# Nanobody mutations at the surface of a cold-shock domain protein

Target, a cold-shock domain (CSD) protein from Mucoromycota: MTTSTSTTGPIRKLGHVKFFNSTKGYGFIIPTEPLVETIIGQPSIEVFVHHSAILGGGFKSLAEGEMVEYDLIQGPKGMQAANVSGPEGKPVRGDPNAHRPYHHYRYQRYI

Starting nanobody: DVQLQASGGGSVQAGGSLRLSCVASQNLDDGPIWGWYRQVPGSQRERVALINSVQTFYAGSVEGRFTISRDNAKNSIYLQMNNLKPEDSAVYYCRAMSGESYWGQGTQVTVSS

Modelled complex:
């Protein structure tokens, strides 16, 4: 943890959000580049993203289709995204309808 | 076999405007991120602008001066370049990512001071 991220080497990856479940706090990114670190015979490679990887404060979410930049890292279950932002380091767009799941009785939408 | 063709480059005085066009040879459906990139000889291509169905983004050096747009019916994207500066001189390439990355051949933009 100390300095592993201080050596900013390669260009950050660009992709778009396939989906993000804001209640469960995770989703997947489709990279713009067809070849990632590990070349696989699959038609496309999806990159896992957990809400904790999203830069910024507040309730963290992503909107379907939004463009993101990220670091590609090796996680325990395969490749995943870290330090997720919008392009050029801008804040992510996020899902304006997302909200924190804190009720344990019954989920109800107020408005 | 998708081909992209960029056009609209040329020579212009500083402060002038140009409009680039990029046409794909086939419909790329709803998925791709489209972009304009530029390259000065001896340097790597740099990202200028991106667009998809959700949003647009611009490099800081061109924000407020350039506008990317898309016309899905014509399989095309455009780059309106206003208030051009000599440092905008480059070969401009369009790009489409739709499962694969497709590049146009480029169109030269030259801005004289």
């Amino acid at each position: 943890m100390t300095t592993s991220t201080s050596t900013t080497g390669p260009i950050r990856k660009l992709g778009h959000v396939k989906f993000f479940n804001s209640t469960k706090g995770y989703g997947f990114i489709i990279p713009t580049e067809p070849l990632v670190e590990t070349i696989i015979g699959q038609p496309s490679i999806e990159v896992f993203v957990h809400h904790s990887a999203i830069l910024g404060g507040g309730f963290k979410s992503l909107a379907e289709g939004e463009m993101v930049e990220y670091d590609l890292i090796q996680g325990p279950k395969g490749m995943q995204a870290a330090n997720v932002s919008g392009p050029e380091g801008k804040p992510v767009r996020g899902d304006p309808n997302a909200h924190r799941p804190y009720h344990h009785y019954r989920y109800q939408r107020y408005i | 076999d998708v081909q992209l063709q960029a056009s609209g480059g040329g020579s212009v005085q500083a402060g002038g405007s140009l409009r680039l066009s990029c046409v794909a040879s086939q419909n790329l459906d709803d998925g791709p991120i489209w972009g304009w990139y530029r390259q000065v000889p001896g340097s790597q291509r740099e990202r200028v602008a991106l667009i998809n169905s959700v949003q647009t983004f611009y490099a800081g050096s061109v924000e407020g001066r350039f506008t990317i747009s898309r016309d899905n019916a014509k399989n095309s994207i455009y780059l309106q370049m206003n208030n051009l500066k000599p440092e905008d001189s480059a070969v401009y390439y369009c790009r489409a990512m739709s499962g694969e990355s497709y590049w146009g051949q480029g169109t030269q933009v030259t801005v004289s001071s």

The site centred on target Met67, which lay against nanobody Ile33 in CDR1 and Leu50, Asn52 and Gln55 in CDR2. Nanobody Val54, Phe57 and Met97 met the surrounding loops, and framework Arg47 formed salt bridges with target Glu69 and Glu88. All structures and binding outcomes here were computed, not measured.

Numbering is sequential along each chain, and all mutations are in the nanobody. Each design was built on and compared with the template, the leading sequence at that point.

## Contacts around Met67 and Thr32

Our calculations indicated that p.Ile33Phe + p.Ile51Val + p.Thr56Val + p.Phe57Leu disfavored complex formation. In the template, Ile33 lay against target Thr32 and Met67, Phe57 met target Pro87 and Lys90, and the other two residues grazed Met67. The design could not be placed reliably, and no single mutation could be blamed.

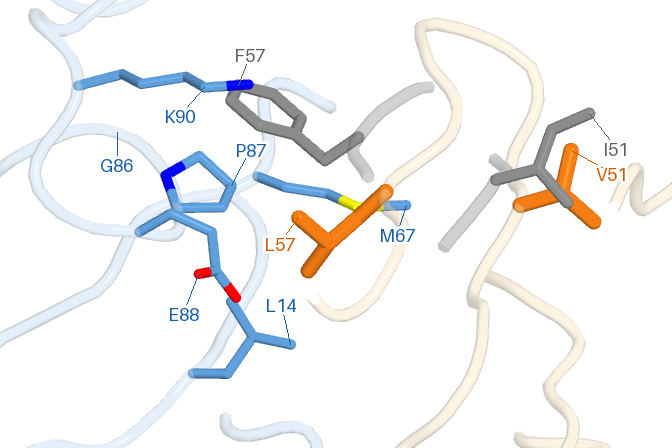
Mutations p.Phe57Leu + p.Ile51Val near target Met67, Pro87 and Lys90, with old side chains in gray, new ones in orange and target residues in blue. Each close-up shows one of several predicted models, with close polar atoms joined by dashes; a bond that most other predictions lack is treated as absent in the text.

With p.Ile33Leu + p.Val54Asp + p.Gln55Tyr + p.Met97Leu, predicted binding deteriorated sharply. All four positions had touched the target, with Gln55 hydrogen bonding to the Met67 backbone. No dependable complex emerged. Placing aspartate near target Glu66 may have contributed, but that mutation was not isolated.

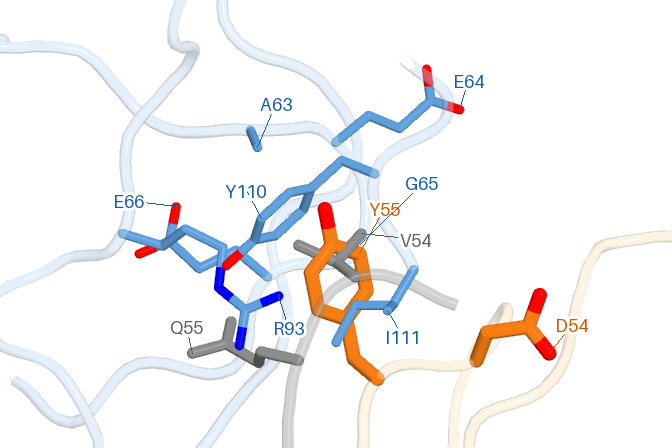
Mutations p.Gln55Tyr + p.Val54Asp near target Gly65, Glu66 and Arg93.

## The CDR3 base and the CDR2 rim

The model flagged p.Arg95Leu as a possible affinity loss. Arg95 had only brushed target Glu33, and leucine made no persistent contact. Even a loosely positioned positive charge may have been useful beside that acidic residue.

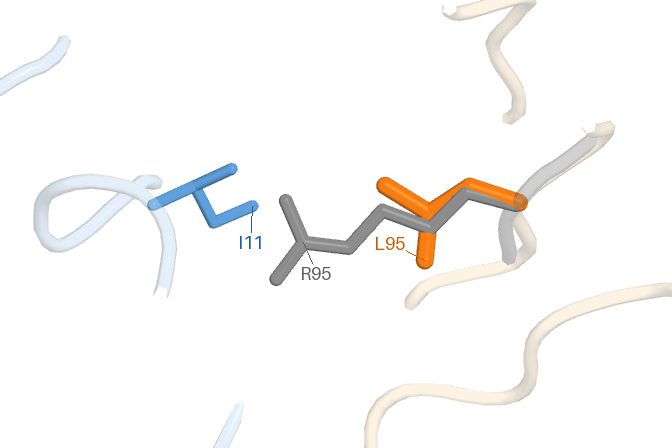
Mutation p.Arg95Leu with target Ile11, the old binder superposed on the new pose.

The p.Phe57Tyr design was predicted to be on par with the template. Tyrosine kept the contacts with target Pro87 and Lys90, so the added hydroxyl brought no evident benefit. Nearby, Val54 lost its backbone hydrogen bond to target Arg93, and Gln55 its contact with target Glu66.

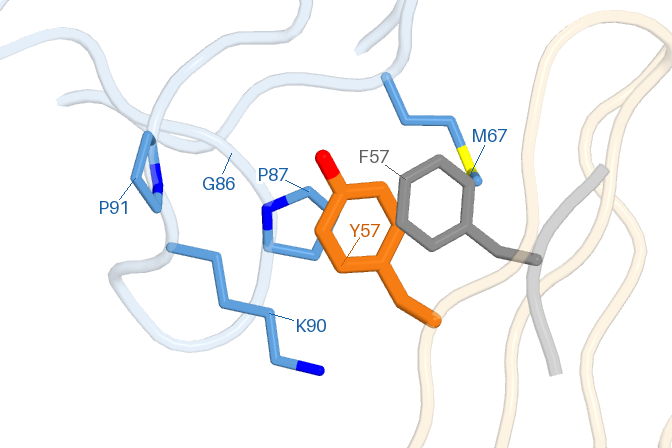
Mutation p.Phe57Tyr beside target Pro87 and Lys90.

According to the model, p.Val54Ile probably made no difference to binding. Isoleucine still met target Gly65 and Glu66 but gave up valine's packing and backbone hydrogen bond with Arg93, while Gln55 again lost Glu66. A slightly larger branched side chain appeared acceptable here, and the template was unchanged.

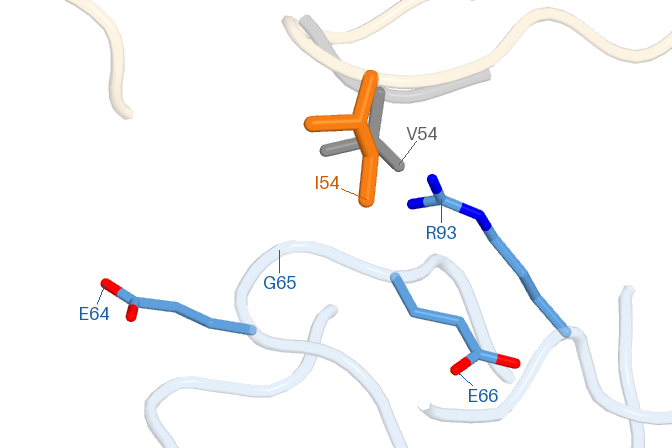
Mutation p.Val54Ile beside target Gly65, Glu66 and Arg93.

## CDR1 and CDR2 over the Met67 patch

Calculations indicated that p.Gly31Asn + p.Ile33Val + p.Thr56Asn + p.Gly99Asn strongly disfavored complex formation. Gly31, Thr56 and Gly99 had made glancing contacts with target His16, Met67 and Pro34, respectively. The resulting pose was uncertain. Shortening Ile33 or restricting the backbone at either glycine could have been responsible.

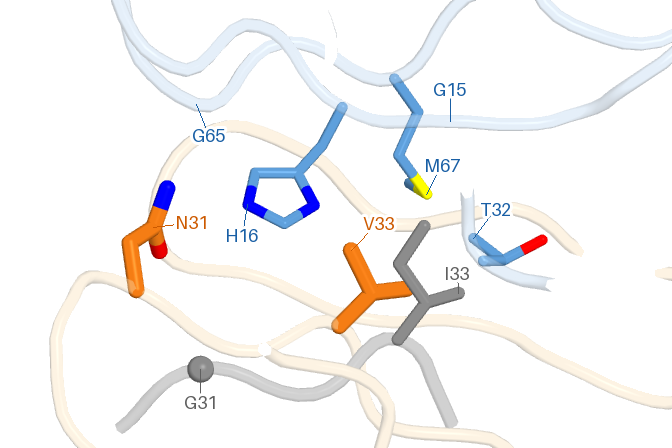
Mutations p.Ile33Val + p.Gly31Asn near target His16, Thr32 and Met67.

After p.Thr56Pro, modelled binding fell far below that of the template. Threonine had only skimmed target Met67, so direct contact hardly explained the loss of a reliable pose. Proline lacks a backbone NH and restricts the chain, and it may have distorted this part of CDR2.

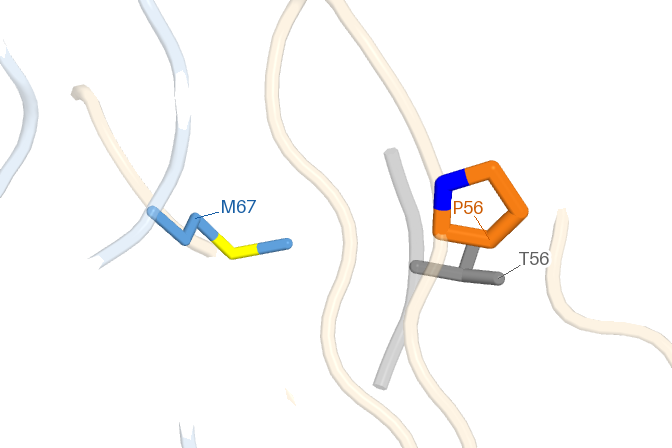
Mutation p.Thr56Pro beside target Met67.

The combination p.Ile33Val + p.Leu50Arg + p.Thr56Ser + p.Phe57Gly was flagged for a large predicted affinity loss. It gave no trustworthy complex. Arginine put a charge where Leu50 had covered target Met67, and the other mutations all removed side-chain bulk, but their effects could not be separated.

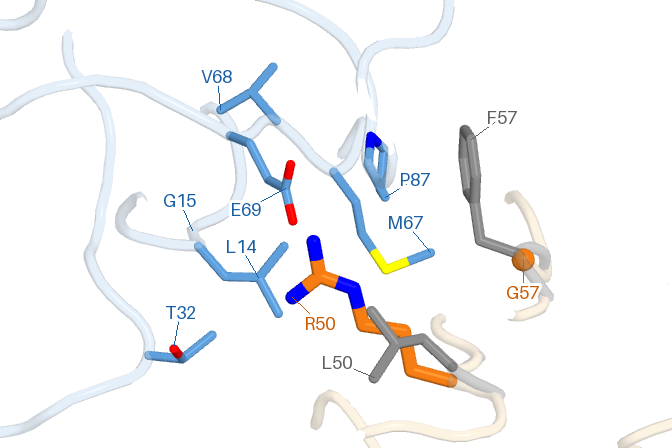
Mutations p.Leu50Arg + p.Phe57Gly near target Leu14, Met67 and Pro87, superposed on the earlier design's pose.

The p.Ile33Trp design was predicted to bind much more loosely than the template. Isoleucine had fitted against target Thr32 and Met67, whereas tryptophan yielded no settled arrangement. The indole was probably too large for this space.

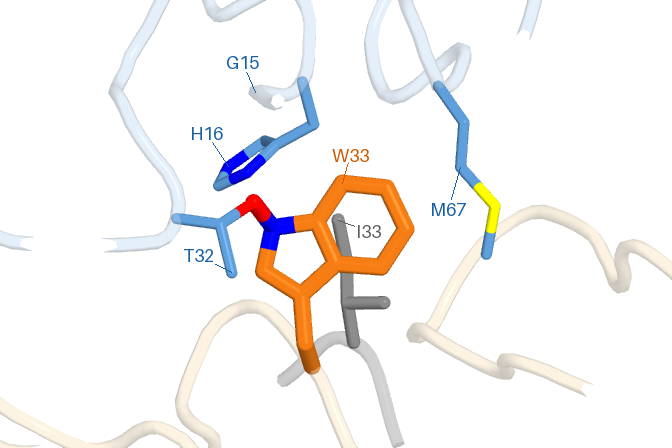
Mutation p.Ile33Trp near target His16, Thr32 and Met67.

In the model, p.Gly31Asp + p.Ile33Val + p.Val54Ile + p.Thr56Lys probably impaired binding. The original residues had faced target His16, Thr32, Met67 and the Gly65 region, and the new contacts could not be assigned reliably. Because Ile54 had been tolerated alone, suspicion fell on the shorter Val33 or the two new charges.

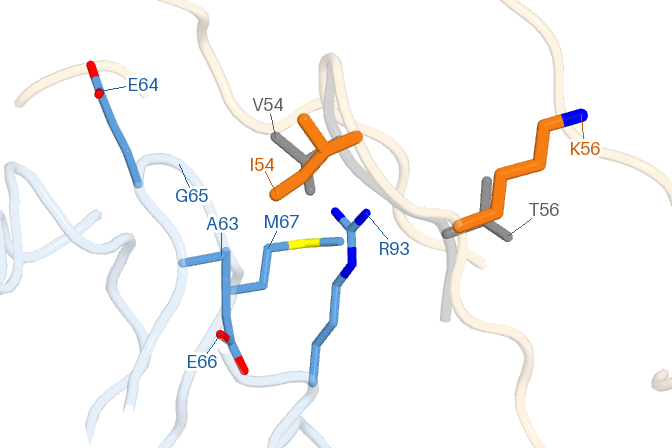
Mutations p.Val54Ile + p.Thr56Lys near target Gly65, Glu66, Met67 and Arg93.

Our calculations indicated that p.Asn52Ile weighed heavily against complex formation. Asparagine had hydrogen bonded to the backbone of target Gly65 while resting against Met67. An isoleucine side chain cannot make that bond, which may explain why no credible pose was found.

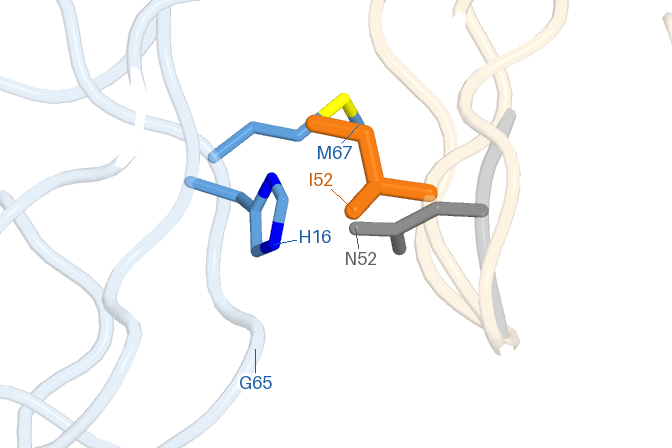
Mutation p.Asn52Ile near target Gly65 and Met67, superposed on the earlier design's pose.

## The Pro87, His16 and Gly65 edges

With p.Phe57Ser, predicted binding improved, and this design became the template. Serine kept the contact with target Pro87 but not Lys90, and Val54 lost its contact with target Glu66. These losses did not explain the gain. Since tyrosine had been neutral, removing the ring may have let the neighbouring residues settle more comfortably.

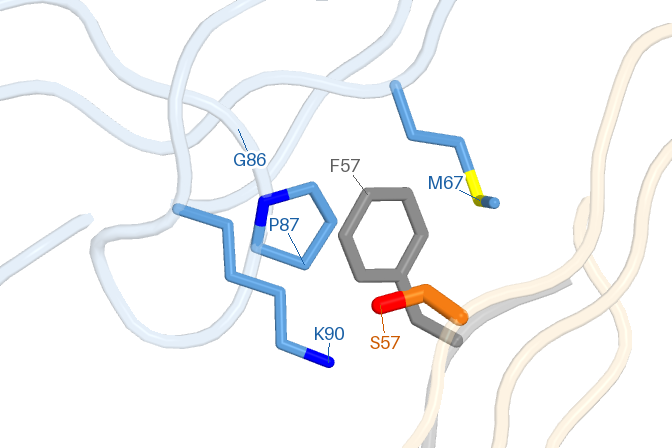
Mutation p.Phe57Ser near target Pro87 and Lys90.

The model marked p.Gly31Phe as possibly neutral for affinity. Glycine had grazed target His16, while phenylalanine found no lasting partner, although nanobody Pro32 now met His16. Bulk alone apparently offered little here, and the mutation was not retained.

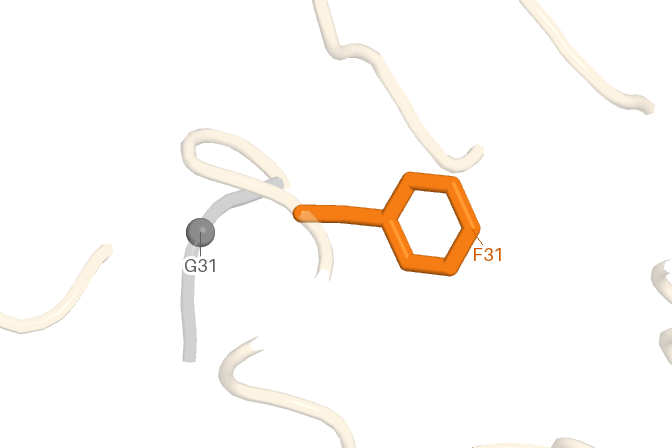
Mutation p.Gly31Phe, with no target residue close enough to be drawn.

The p.Val54Gly design was expected to bind far more weakly than the template. Valine had rested on target Gly65 and hydrogen bonded through its backbone to Arg93, and without it the pose became unreliable. Given the tolerance for isoleucine, the position seemed to need a side chain for packing or to stiffen the turn.

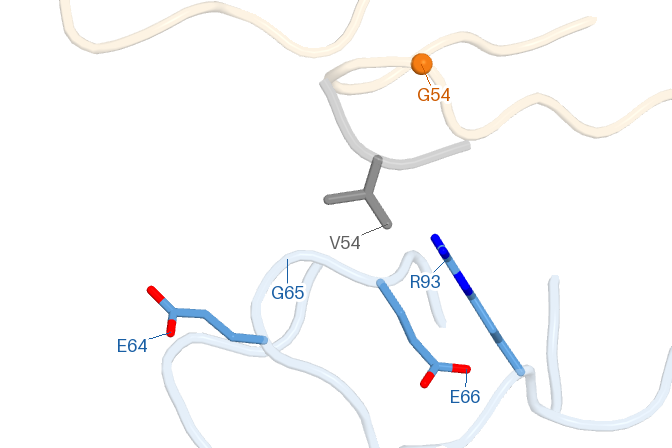
Mutation p.Val54Gly near target Gly65 and Arg93, superposed on the earlier design's pose.

## The face spanning His16, Thr32 and Met67

The set p.Asp29Tyr + p.Gly31His + p.Pro32Ala + p.Glu100Arg probably improved binding in the model and became the template. Of the old residues, only Gly31 had touched the target, and only lightly. Now Tyr29 and His31 both lay against target His16, with His31 also reaching Gly65. Arg100 brushed target Thr32, and Ala32 made no regular contact. Elsewhere, Val54 regained target Glu66, while nanobody Tyr58 lost a backbone hydrogen bond to target Lys90. Ring packing around His16 and the removal of acidic residues near an acidic site were both plausible causes, but neither was isolated.

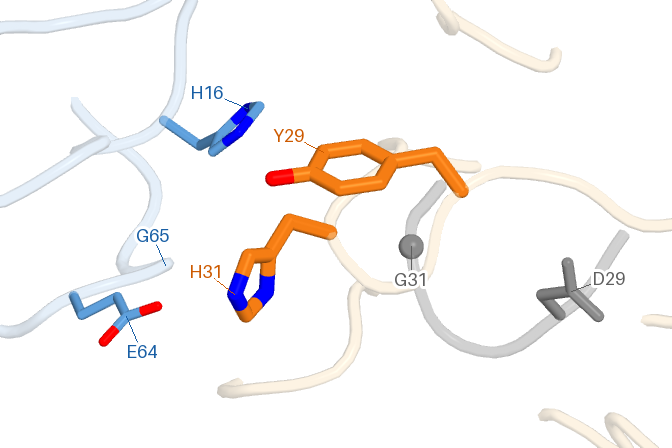
Mutations p.Gly31His + p.Asp29Tyr beside target His16, Glu64 and Gly65.

Calculations indicated that p.Tyr29Glu + p.Gln55Met + p.Thr56Phe + p.Ser101Asn was neutral toward complex formation. Glu29 kept little of tyrosine's contact with target His16. Met55 traded the hydrogen bond to the Met67 backbone for broader packing across target Glu66, Met67 and Pro87, while Phe56, like threonine, only grazed Met67. Asn101 bonded to the target Thr32 backbone where serine had bonded to Glu33, and Ile33 gained target Gly15. Gains and losses may have cancelled, and the template stood.

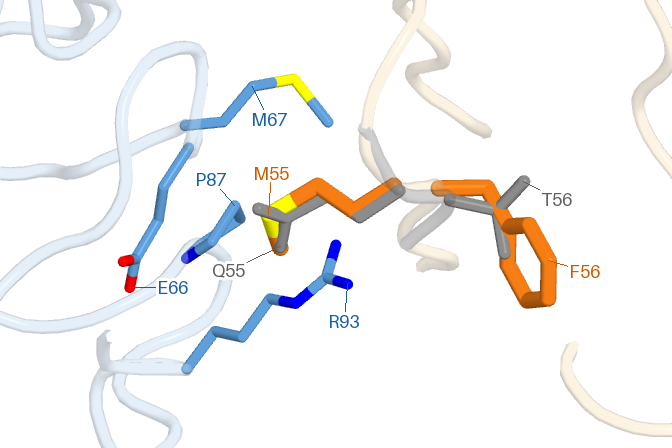
Mutations p.Gln55Met + p.Thr56Phe near target Glu66, Met67 and Pro87.

With p.Ser98Asn, computed binding improved over the template, and the mutation was carried forward. Serine had lacked a consistent partner, whereas the longer asparagine hydrogen bonded to target His16. Nanobody His31 also gained packing and a hydrogen bond with target Glu64, and Ile33 reached target Gly15. The new CDR3 anchor may therefore have helped seat CDR1.

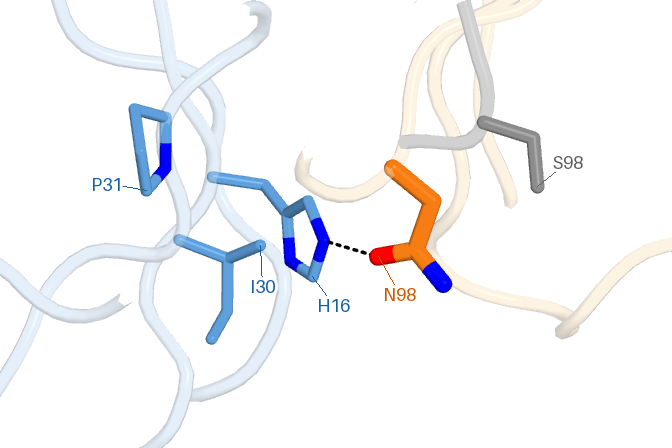
Mutation p.Ser98Asn near target His16, Ile30 and Pro31.

The model flagged p.Leu50Phe for a substantial affinity loss. Leucine had fitted against target Leu14 and Met67, and phenylalanine left no convincing pose. The rigid, larger ring probably crowded this hydrophobic contact.

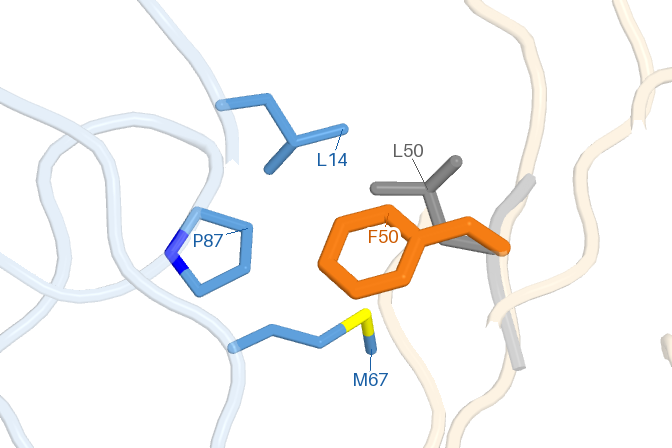
Mutation p.Leu50Phe near target Leu14, Met67 and Pro87, superposed on the earlier design's pose.

## The resulting interface

The best design carried p.Asp29Tyr + p.Gly31His + p.Pro32Ala + p.Phe57Ser + p.Ser98Asn + p.Glu100Arg. It was predicted to bind far better than the starting nanobody, with a confidently modelled interface.

Final nanobody: DVQLQASGGGSVQAGGSLRLSCVASQNLYDHAIWGWYRQVPGSQRERVALINSVQTSYAGSVEGRFTISRDNAKNSIYLQMNNLKPEDSAVYYCRAMNGRSYWGQGTQVTVSS

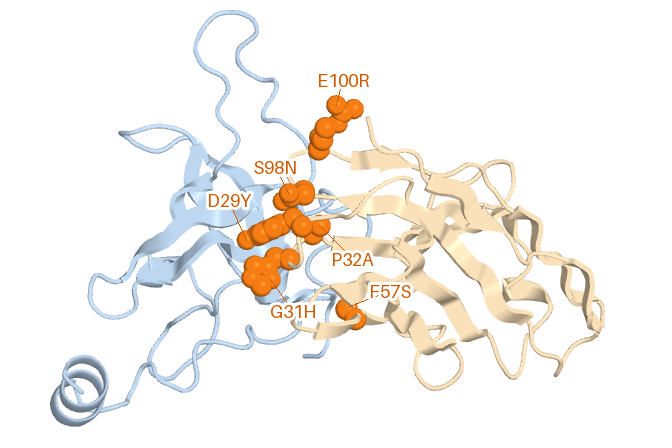
The whole final complex, with the target in pale blue, the nanobody in pale orange and side chains that differ from the start as orange spheres.

The predictions favored medium-sized aliphatic side chains at nanobody positions 33 and 50 over target Leu14 and Met67. In CDR2, they favored Asn52 bonding to the target Gly65 backbone, valine or isoleucine at 54, and a small serine at 57 beside target Pro87. Around target His16, the preferred arrangement combined the rings of Tyr29 and His31 with a hydrogen bond from Asn98.

Polar contacts completed the modelled interface. Nanobody Arg47 paired with target Glu69 and Glu88, Arg95 with target Glu33, and framework Glu63 with target Lys90, while CDR3 residues 99 to 101 hydrogen bonded along the backbone of target Pro31 and Thr32. The predictions argued against tryptophan at 33, phenylalanine at 50, isoleucine at 52, glycine at 54, proline at 56, and exchanging the charge at 95 for leucine.